Scientist: The target is a 2'-5' RNA ligase family protein from Microbacteriaceae. The site is a largely helical surface with adjoining loops, and the binder is a nanobody, numbered sequentially along its chain.

Target sequence: MDDARLRPRFVIVGLFQACDPGASFSRGSWPAHVTLAGNFVVDAPPRDLAEAVGSLGLSRTAIPIRFGERAAFGPGRDISVRLVTSSVVTALHDRLADVLETQPGFAADEPAYWRSGYRAHLTLTPAVSVARDETRTLRYVVLSELSREEARVVAAWDLGEAGG

Starting nanobody: QVQLVESGGGVVQAGGSLRLSCAASGSTSNILIMAWYRQAPGNVRRLVAAIFIVLGKTNYEDSVRGRFTISRDNAENTVSLQMNSLKPEDTAIYYCNVIIRLEKNYFSKRSWGQGTQVTVSS

Predicted complex (target, then binder):
């Protein structure tokens, strides 16, 4: 038995459009998003994790972002991305990490990209493309539980109105 | 902007109890999380217990669950760690930690106490 494969796995992303709790997506058909907390495991029920994340007070200000250079991510450098440089996105990642690191059994799948190694980006796919210098506004934070082929939305938070 | 004053450390025999306290002062209305961490010699600093202020939820490291209780005194902005059934393995420097939401956007600041020694003798 492979107990590591049985642990609940999650990701937290920023979205530009609303997404209902309970919705599921194939890993290849996600809406455009910026990962805010990369894949991680915790030994907590999804509802308990959603309550902890929700306690952070995420409904403050939607986050304008500007897309930058392309880069290649992943072990084979086969994941094409657009980089995002934003102190607000990085601050949100850190706030999420503060809560996640206090959850039972927490471990990030890729510790090198956690905290100081975090590099905000949007993954490019045939269905999802943005140009350099294009701007969009992150309006939602979404917690998803991951399986091999799918992501199921556990909770979503509306970030509120764009700020100054 | 938040100052932390820790108290309650010391030397105790195995099986005994200690209560640590951490009083937060200054700009305390925006505290999100109060926590205790500990660091044994030669080890990294590790979470012991945390309390989420708005939710009131508490989390514990597995090795202390059932023996340690984190609690908050709302009137004095104090977080405490009641440590019962102490073991020599609990010997460490214990640090108070708070996460504070800053005024703008999603920025937060982590603040640490200076640490208090807990020594559990056999």
């Amino acid at each position: 038995m492979d107990d590591a494969r049985l642990r609940p796995r999650f990701v937290i992303v920023g979205l530009f459009q609303a997404c209902d709790p309970g919705a599921s997506f194939s890993r290849g058909s996600w809406p455009a998003h910026v990962t805010l907390a990369g894949n991680f495991v915790v030994d907590a029920p999804p509802r308990d994790l959603a309550e902890a994340v929700g306690s952070l007070g995420l409904s403050r200000t939607a986050i304008p972002i500007r897309f930058g250079e392309r880069a290649a991510f992943g072990p084979g450098r086969d994941i094409s991305v657009r980089l995002v440089t934003s102190s607000v996105v990085t601050a949100l990642h850190d706030r999420l990490a503060d809560v996640l690191e206090t959850q039972p059994g927490f471990a990030a799948d890729e510790p090198a990209y956690w905290r100081s190694g975090y590099r905000a980006h949007l993954t490019l796919t045939p269905a999802v493309s943005v140009a350099r210098d294009e701007t969009r506004t992150l309006r939602y934070v979404v917690l998803s539980e991951l399986s091999r082929e799918e992501a199921r939305v556990v909770a979503a938070w509306d970030l509120g109105e764009a700020g100054g | 902007q938040v100052q932390l004053v820790e108290s309650g450390g010391g030397v105790v025999q195995a099986g005994g109890s200690l209560r640590l306290s951490c009083a937060a002062s200054g700009s305390t209305s925006n505290i999100l999380i109060m926590a205790w961490y500990r660091q044994a010699p030669g080890n990294v600093r590790r979470l012991v217990a945390a309390i989420f202020i708005v939710l009131g939820k508490t989390n514990y490291e597995d090795s202390v669950r059932g023996r340690f209780t984190i609690s908050r005194d709302n009137a004095e902005n104090t977080v405490s760690l009641q440590m019962n059934s102490l073991k020599p393995e609990d010997t460490a420097i214990y640090y108070c930690n708070v996460i504070i939401r800053l005024e703008k956007n999603y920025f937060s600041k982590r603040s640490w106490g200076q640490g208090t020694q807990v020594t559990v003798s056999s």

Colleague: All the structures and binding outcomes we discuss are computed, not measured.

Scientist: Binder Ile33, in CDR1, rests against target Asp98 and Val99. What happens to binding with p.Ile33Gly?

Colleague: Predicted binding drops sharply, and no reliable pose emerges. Glycine has no side chain, so it probably leaves a gap against that helix and loosens the loop.

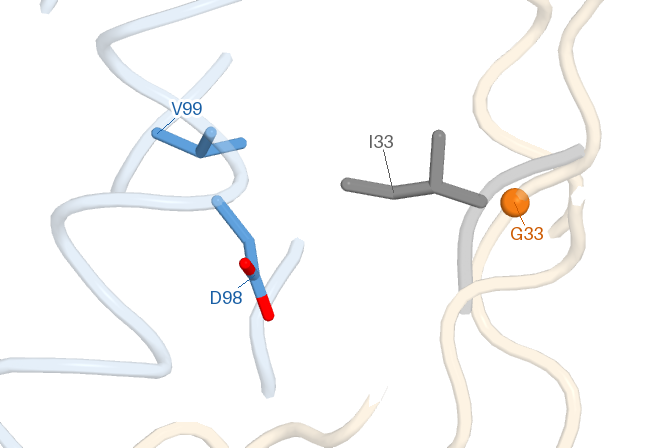
The edit p.Ile33Gly is overlaid on the earlier pose, with the old residue gray, the new one orange, and target Asp98 and Val99 blue. Each close-up shows one of several predicted models, with close polar atoms joined by dashes; the description keeps to bonds found in a majority of the models.

Scientist: How is binding affected by p.Ile33Leu + p.Leu55His + p.Ile99Arg? Besides Ile33, this changes binder Leu55, which touches target Glu51 and Ser55, and binder Ile99, which touches target Asp98.

Colleague: Very negatively, in the prediction, with no dependable placement. Arginine could in principle pair with aspartate, but two hydrophobic contacts turn polar and another changes shape. No single edit can be blamed.

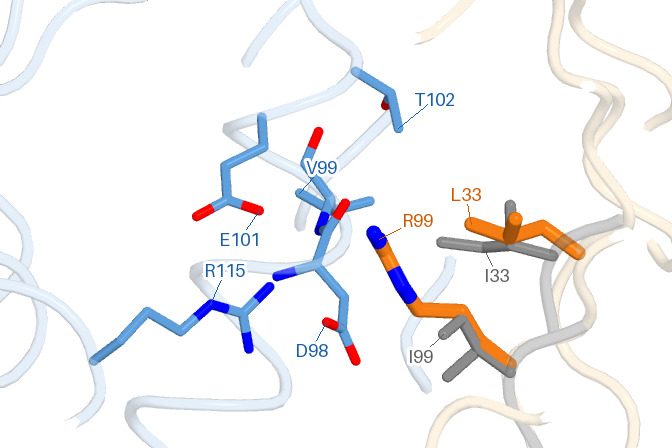
The edits p.Ile99Arg + p.Ile33Leu are overlaid on the earlier pose near target Asp98, Val99 and Thr102.

Scientist: In CDR3, Lys104 has no steady partner, Asn105 touches target Val88, and Ser108 hydrogen-bonds to target Arg95. Does p.Lys104Tyr + p.Asn105Trp + p.Ser108Asp make the binder less effective?

Colleague: Yes, it is predicted to be less effective, and its pose is uncertain. Two bulky rings and a shift toward negative charge may disturb the loop.

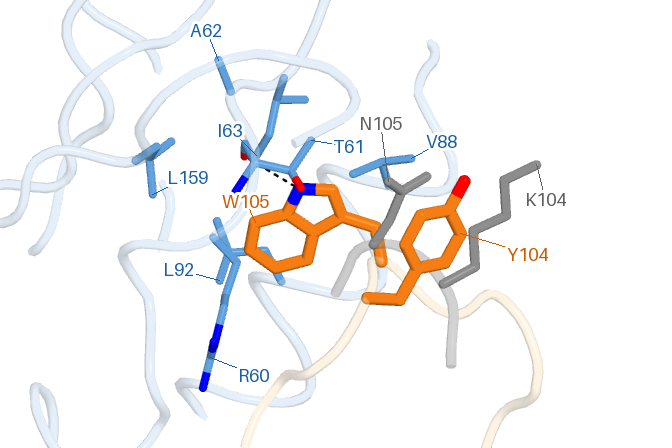
The edits p.Asn105Trp + p.Lys104Tyr appear with target Arg60, Thr61, Ile63 and Val88.

Scientist: Binder Tyr106 nestles among target Leu58, Ile63, Val88 and Leu92, hydrogen-bonding to the backbone of Leu58 and Thr61. With binder Ile99 and Lys104 changing too, what does p.Ile99Ser + p.Lys104Arg + p.Tyr106Arg do?

Colleague: Computed binding falls steeply, leaving no trustworthy pose. Arginine probably suits that hydrophobic pocket poorly, though the other edits may contribute.

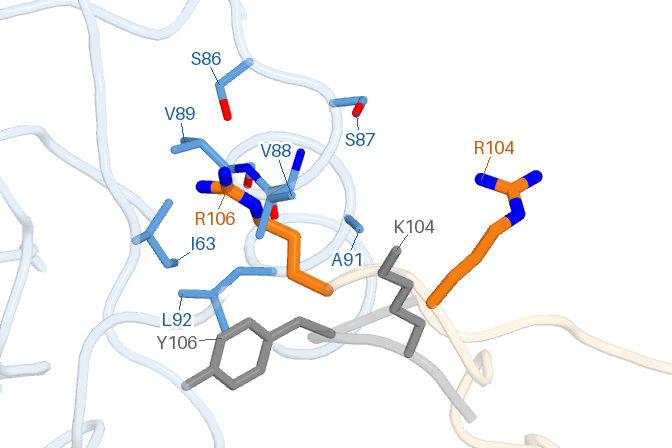
The edits p.Tyr106Arg + p.Lys104Arg are overlaid on the earlier pose near target Ile63, Val88 and Leu92.

Scientist: How does p.Ile99Phe alone affect binding, at that CDR3 contact with target Asp98?

Colleague: Very negatively, by prediction. The complex is unresolved, but a rigid aromatic ring may be too large for the space isoleucine fills.

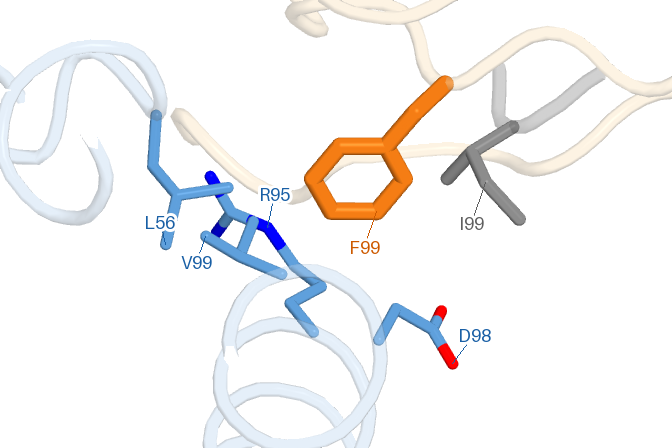
The edit p.Ile99Phe appears with target Leu56, Arg95, Asp98 and Val99.

Scientist: Does p.Ile99Thr, at the same contact, weaken the binder?

Colleague: Yes, predicted binding is far weaker, again without a settled pose. Threonine is branched like isoleucine but smaller and polar, so hydrophobic character may matter here as well as size.

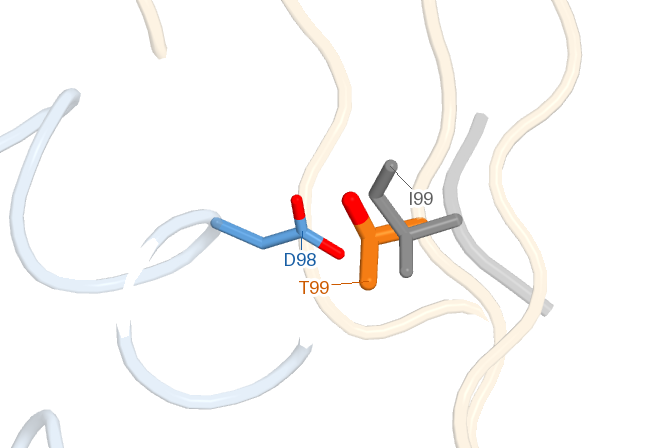
The edit p.Ile99Thr appears beside target Asp98.

Scientist: Binder Val54 grazes target Ser55, Ile99 meets target Asp98, and Phe107 lies against target Ser87, Val88 and Ala91. What happens with p.Val54Glu + p.Ile99Val + p.Phe107Ala?

Colleague: Predicted binding increases, and this variant becomes the running best. Binder Glu54 still only grazes Ser55, and binder Val99 keeps the Asp98 contact. Ala107 loses the ring's packing but retains the backbone hydrogen bond to target Arg95. These contacts don't explain the gain, and no edit is isolated. Still, valine is about threonine's size, which suggests polarity is threonine's problem.

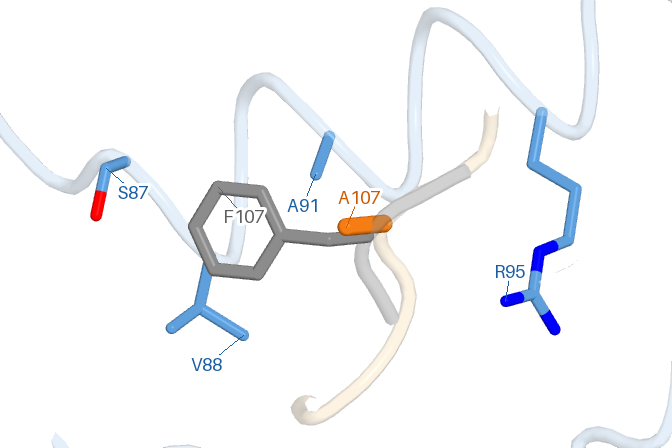
The edit p.Phe107Ala appears with target Ser87, Val88, Ala91 and Arg95.

Scientist: Carrying those three edits forward, how is binding affected by p.Ala50Tyr? This CDR2 alanine sits against target Thr102.

Colleague: The predicted effect is strongly negative, with no credible docking arrangement. A methyl group probably allows a close approach that tyrosine obstructs.

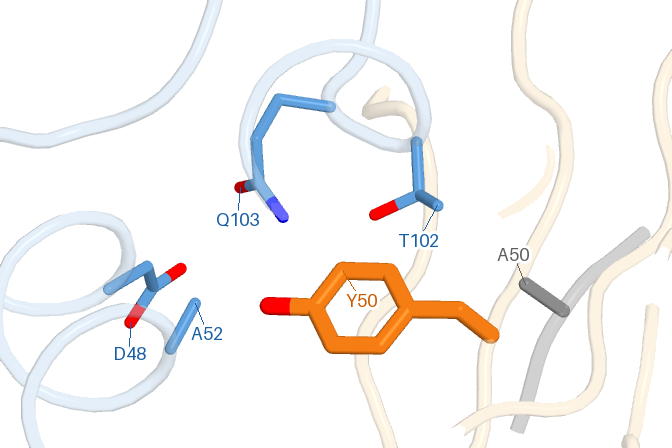
The edit p.Ala50Tyr appears with target Asp48, Ala52, Thr102 and Gln103.

Scientist: Binder Leu32 leans on target Arg95, Lys57 brushes target Asp48, and Ala107 bonds to Arg95 through its backbone. Does p.Leu32Glu + p.Lys57Asp + p.Ala107Val make it less effective?

Colleague: Yes, far less in the prediction, and the new contacts are uncertain. Glutamate might seem a good partner for Arg95, but the site also carries Asp48, Glu51 and Asp98, which could repel added acids. The valine may also strain CDR3.

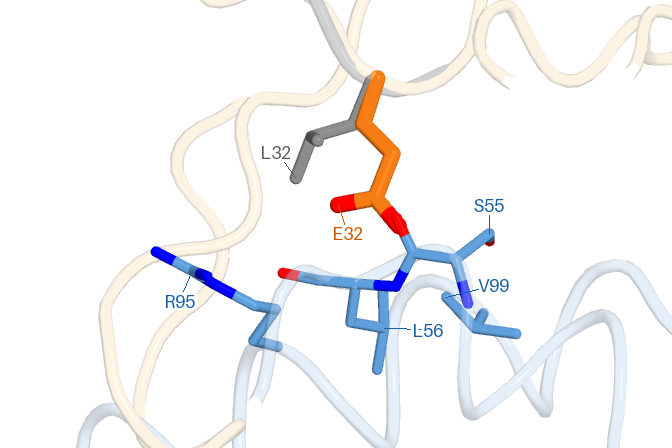
The edit p.Leu32Glu is overlaid on the earlier pose near target Ser55, Leu56, Arg95 and Val99.

Scientist: Binder Ile53 makes no lasting target contact, while Asn105 touches target Val88. What happens with p.Ile53Val + p.Asn105Pro?

Colleague: Predicted binding increases greatly, so both edits join the running best. Val53 still has no steady contact, and Pro105 now rests on target Thr61. Proline restricts the backbone and may hold neighbouring Tyr106 ready for its pocket, although an indirect contribution from Val53 remains possible.

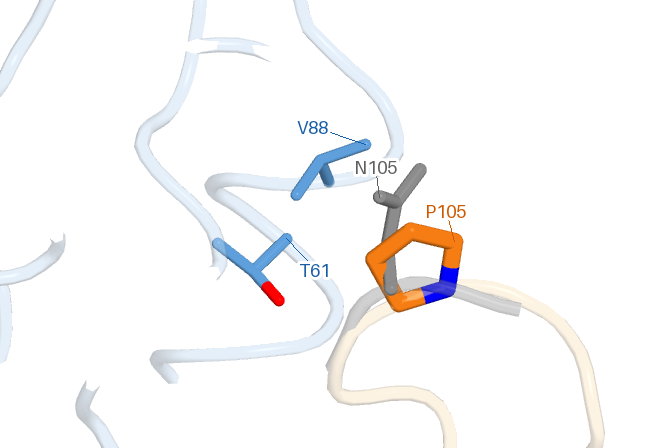
The edit p.Asn105Pro appears with target Thr61 and Val88.

Scientist: In this running best, binder Ile33 contacts target Val99. How does p.Ile33Val affect binding?

Colleague: Very negatively, as modelled. Val33 makes no steady target contact, and binder Arg110 also loses its packing against target Asp98. Together with the glycine variant, this suggests the position needs isoleucine's reach, and even one carbon less is costly.

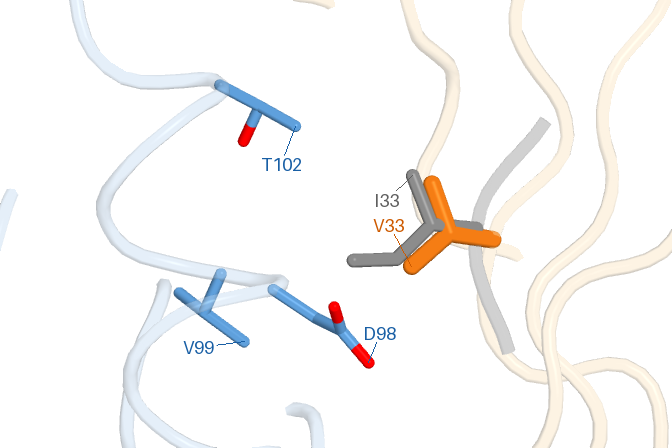
The edit p.Ile33Val appears with target Asp98, Val99 and Thr102.

Scientist: Does p.Pro105Trp, replacing the proline against target Thr61, weaken the binder?

Colleague: Yes, expected binding is much weaker. Trp105 reaches target Leu58, Arg60 and Ile63 and makes a backbone hydrogen bond to Arg95. Binder Ser108 gains contacts with target Arg95 and Asp98 too. However, binder Tyr106 loses its packing on Leu58 and Ile63 and its bond to Thr61. Tryptophan seems to compete for the tyrosine's pocket, and the added contacts apparently cannot compensate.

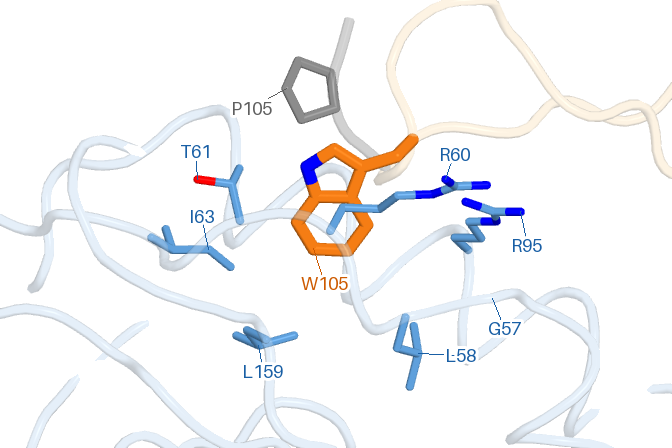
The edit p.Pro105Trp appears with target Leu58, Arg60, Thr61, Ile63 and Arg95.

Scientist: Binder Leu32 now just skims target Arg95, Phe52 touches target Ala52 and Val99, and Tyr106 occupies its pocket. What happens with p.Leu32His + p.Phe52Gly + p.Tyr106Phe?

Colleague: Computed binding decreases sharply, without a convincing pose. Phenylalanine lacks the hydroxyl that can bond to the target backbone, and glycine removes CDR2 packing. Either could matter, as could the histidine.

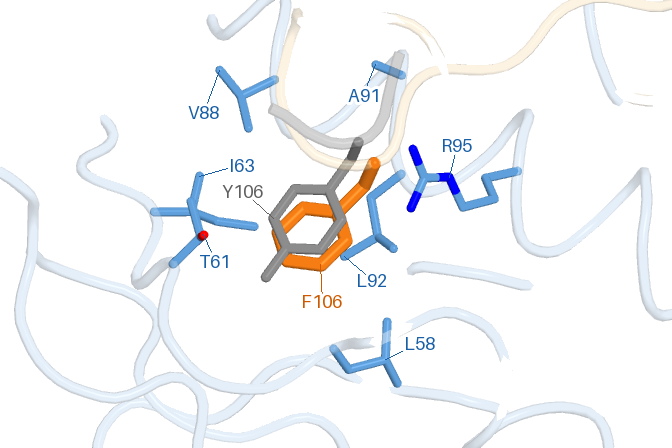
The edit p.Tyr106Phe is overlaid on the earlier pose among target Leu58, Thr61, Ile63, Val88 and Leu92.

Scientist: Binder Asn59, in CDR2, hydrogen-bonds to the backbone of target Thr102. How is binding affected by changing it along with the pocket tyrosine, in p.Asn59Val + p.Tyr106Arg?

Colleague: Very negatively, according to the prediction, which cannot place the binder reliably. Valine's side chain cannot make that bond, and arginine brings charge to a hydrophobic pocket. Every variant replacing Tyr106 fares badly, which suggests it matters, though none changes it alone.

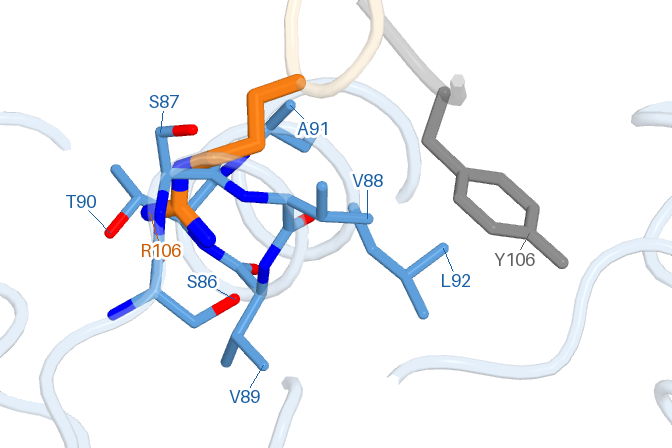
The edit p.Tyr106Arg is overlaid on the earlier pose near target Val88, Ala91 and Leu92.

Scientist: Does p.Phe52Leu make the binder less effective? That CDR2 ring lies against target Ala52 and Val99.

Colleague: No, it is predicted to be more effective, and it becomes the running best. Leu52 keeps only the Ala52 contact. Elsewhere, binder Ile33 gains packing on target Asp98 and Thr102, and binder Glu54 settles against target Ser55, while binder Arg110 loses a salt bridge to target Glu101. The smaller hydrophobic side chain may let its neighbours sit closer.

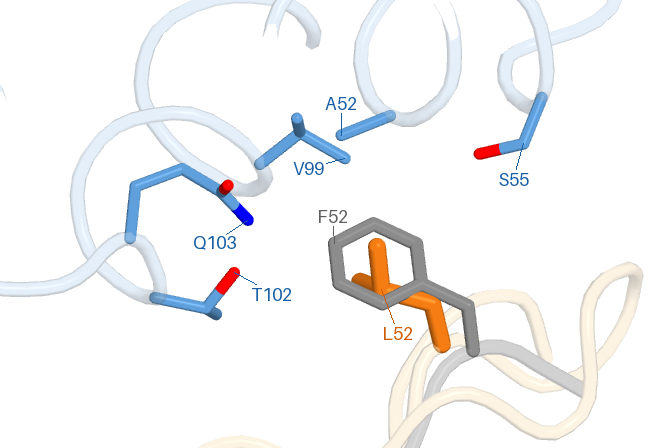
The edit p.Phe52Leu appears with target Ala52, Ser55, Val99 and Thr102.

Scientist: Which design is best overall?

Colleague: The one carrying p.Phe52Leu + p.Ile53Val + p.Val54Glu + p.Ile99Val + p.Asn105Pro + p.Phe107Ala. Its predicted binding is far better than the starting nanobody's, and its interface is modelled with confidence.

Final sequence: QVQLVESGGGVVQAGGSLRLSCAASGSTSNILIMAWYRQAPGNVRRLVAAILVELGKTNYEDSVRGRFTISRDNAENTVSLQMNSLKPEDTAIYYCNVVIRLEKPYASKRSWGQGTQVTVSS

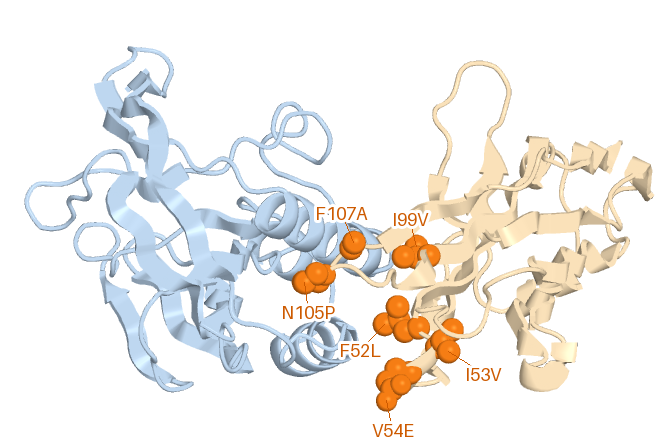
The whole final complex shows the target in pale blue and the binder in pale orange, with side chains that differ from the start as orange spheres.

Scientist: So what does this target want from a binder?

Colleague: The predictions favor tyrosine at binder position 106, with its ring in the hydrophobic pocket and its hydroxyl available to the backbone of target Leu58 and Thr61. Beside it, the best design has Pro105 and a small Ala107, though each arrives with other edits. Target Arg95 takes hydrogen bonds from binder Ser108 and the backbone at 106 and 107, while binder Arg110 pairs with target Asp98.

Along the helices, they favor closely fitted aliphatic side chains on the binder: isoleucine at 33, alanine at 50, leucine at 52, and valine or isoleucine at 99. They argue against shortening 33, placing aromatic bulk at 50, 99 or 105, or making 99 polar. Less certainly, they also disfavor replacing Tyr106 or adding acids at 32 and 57 together.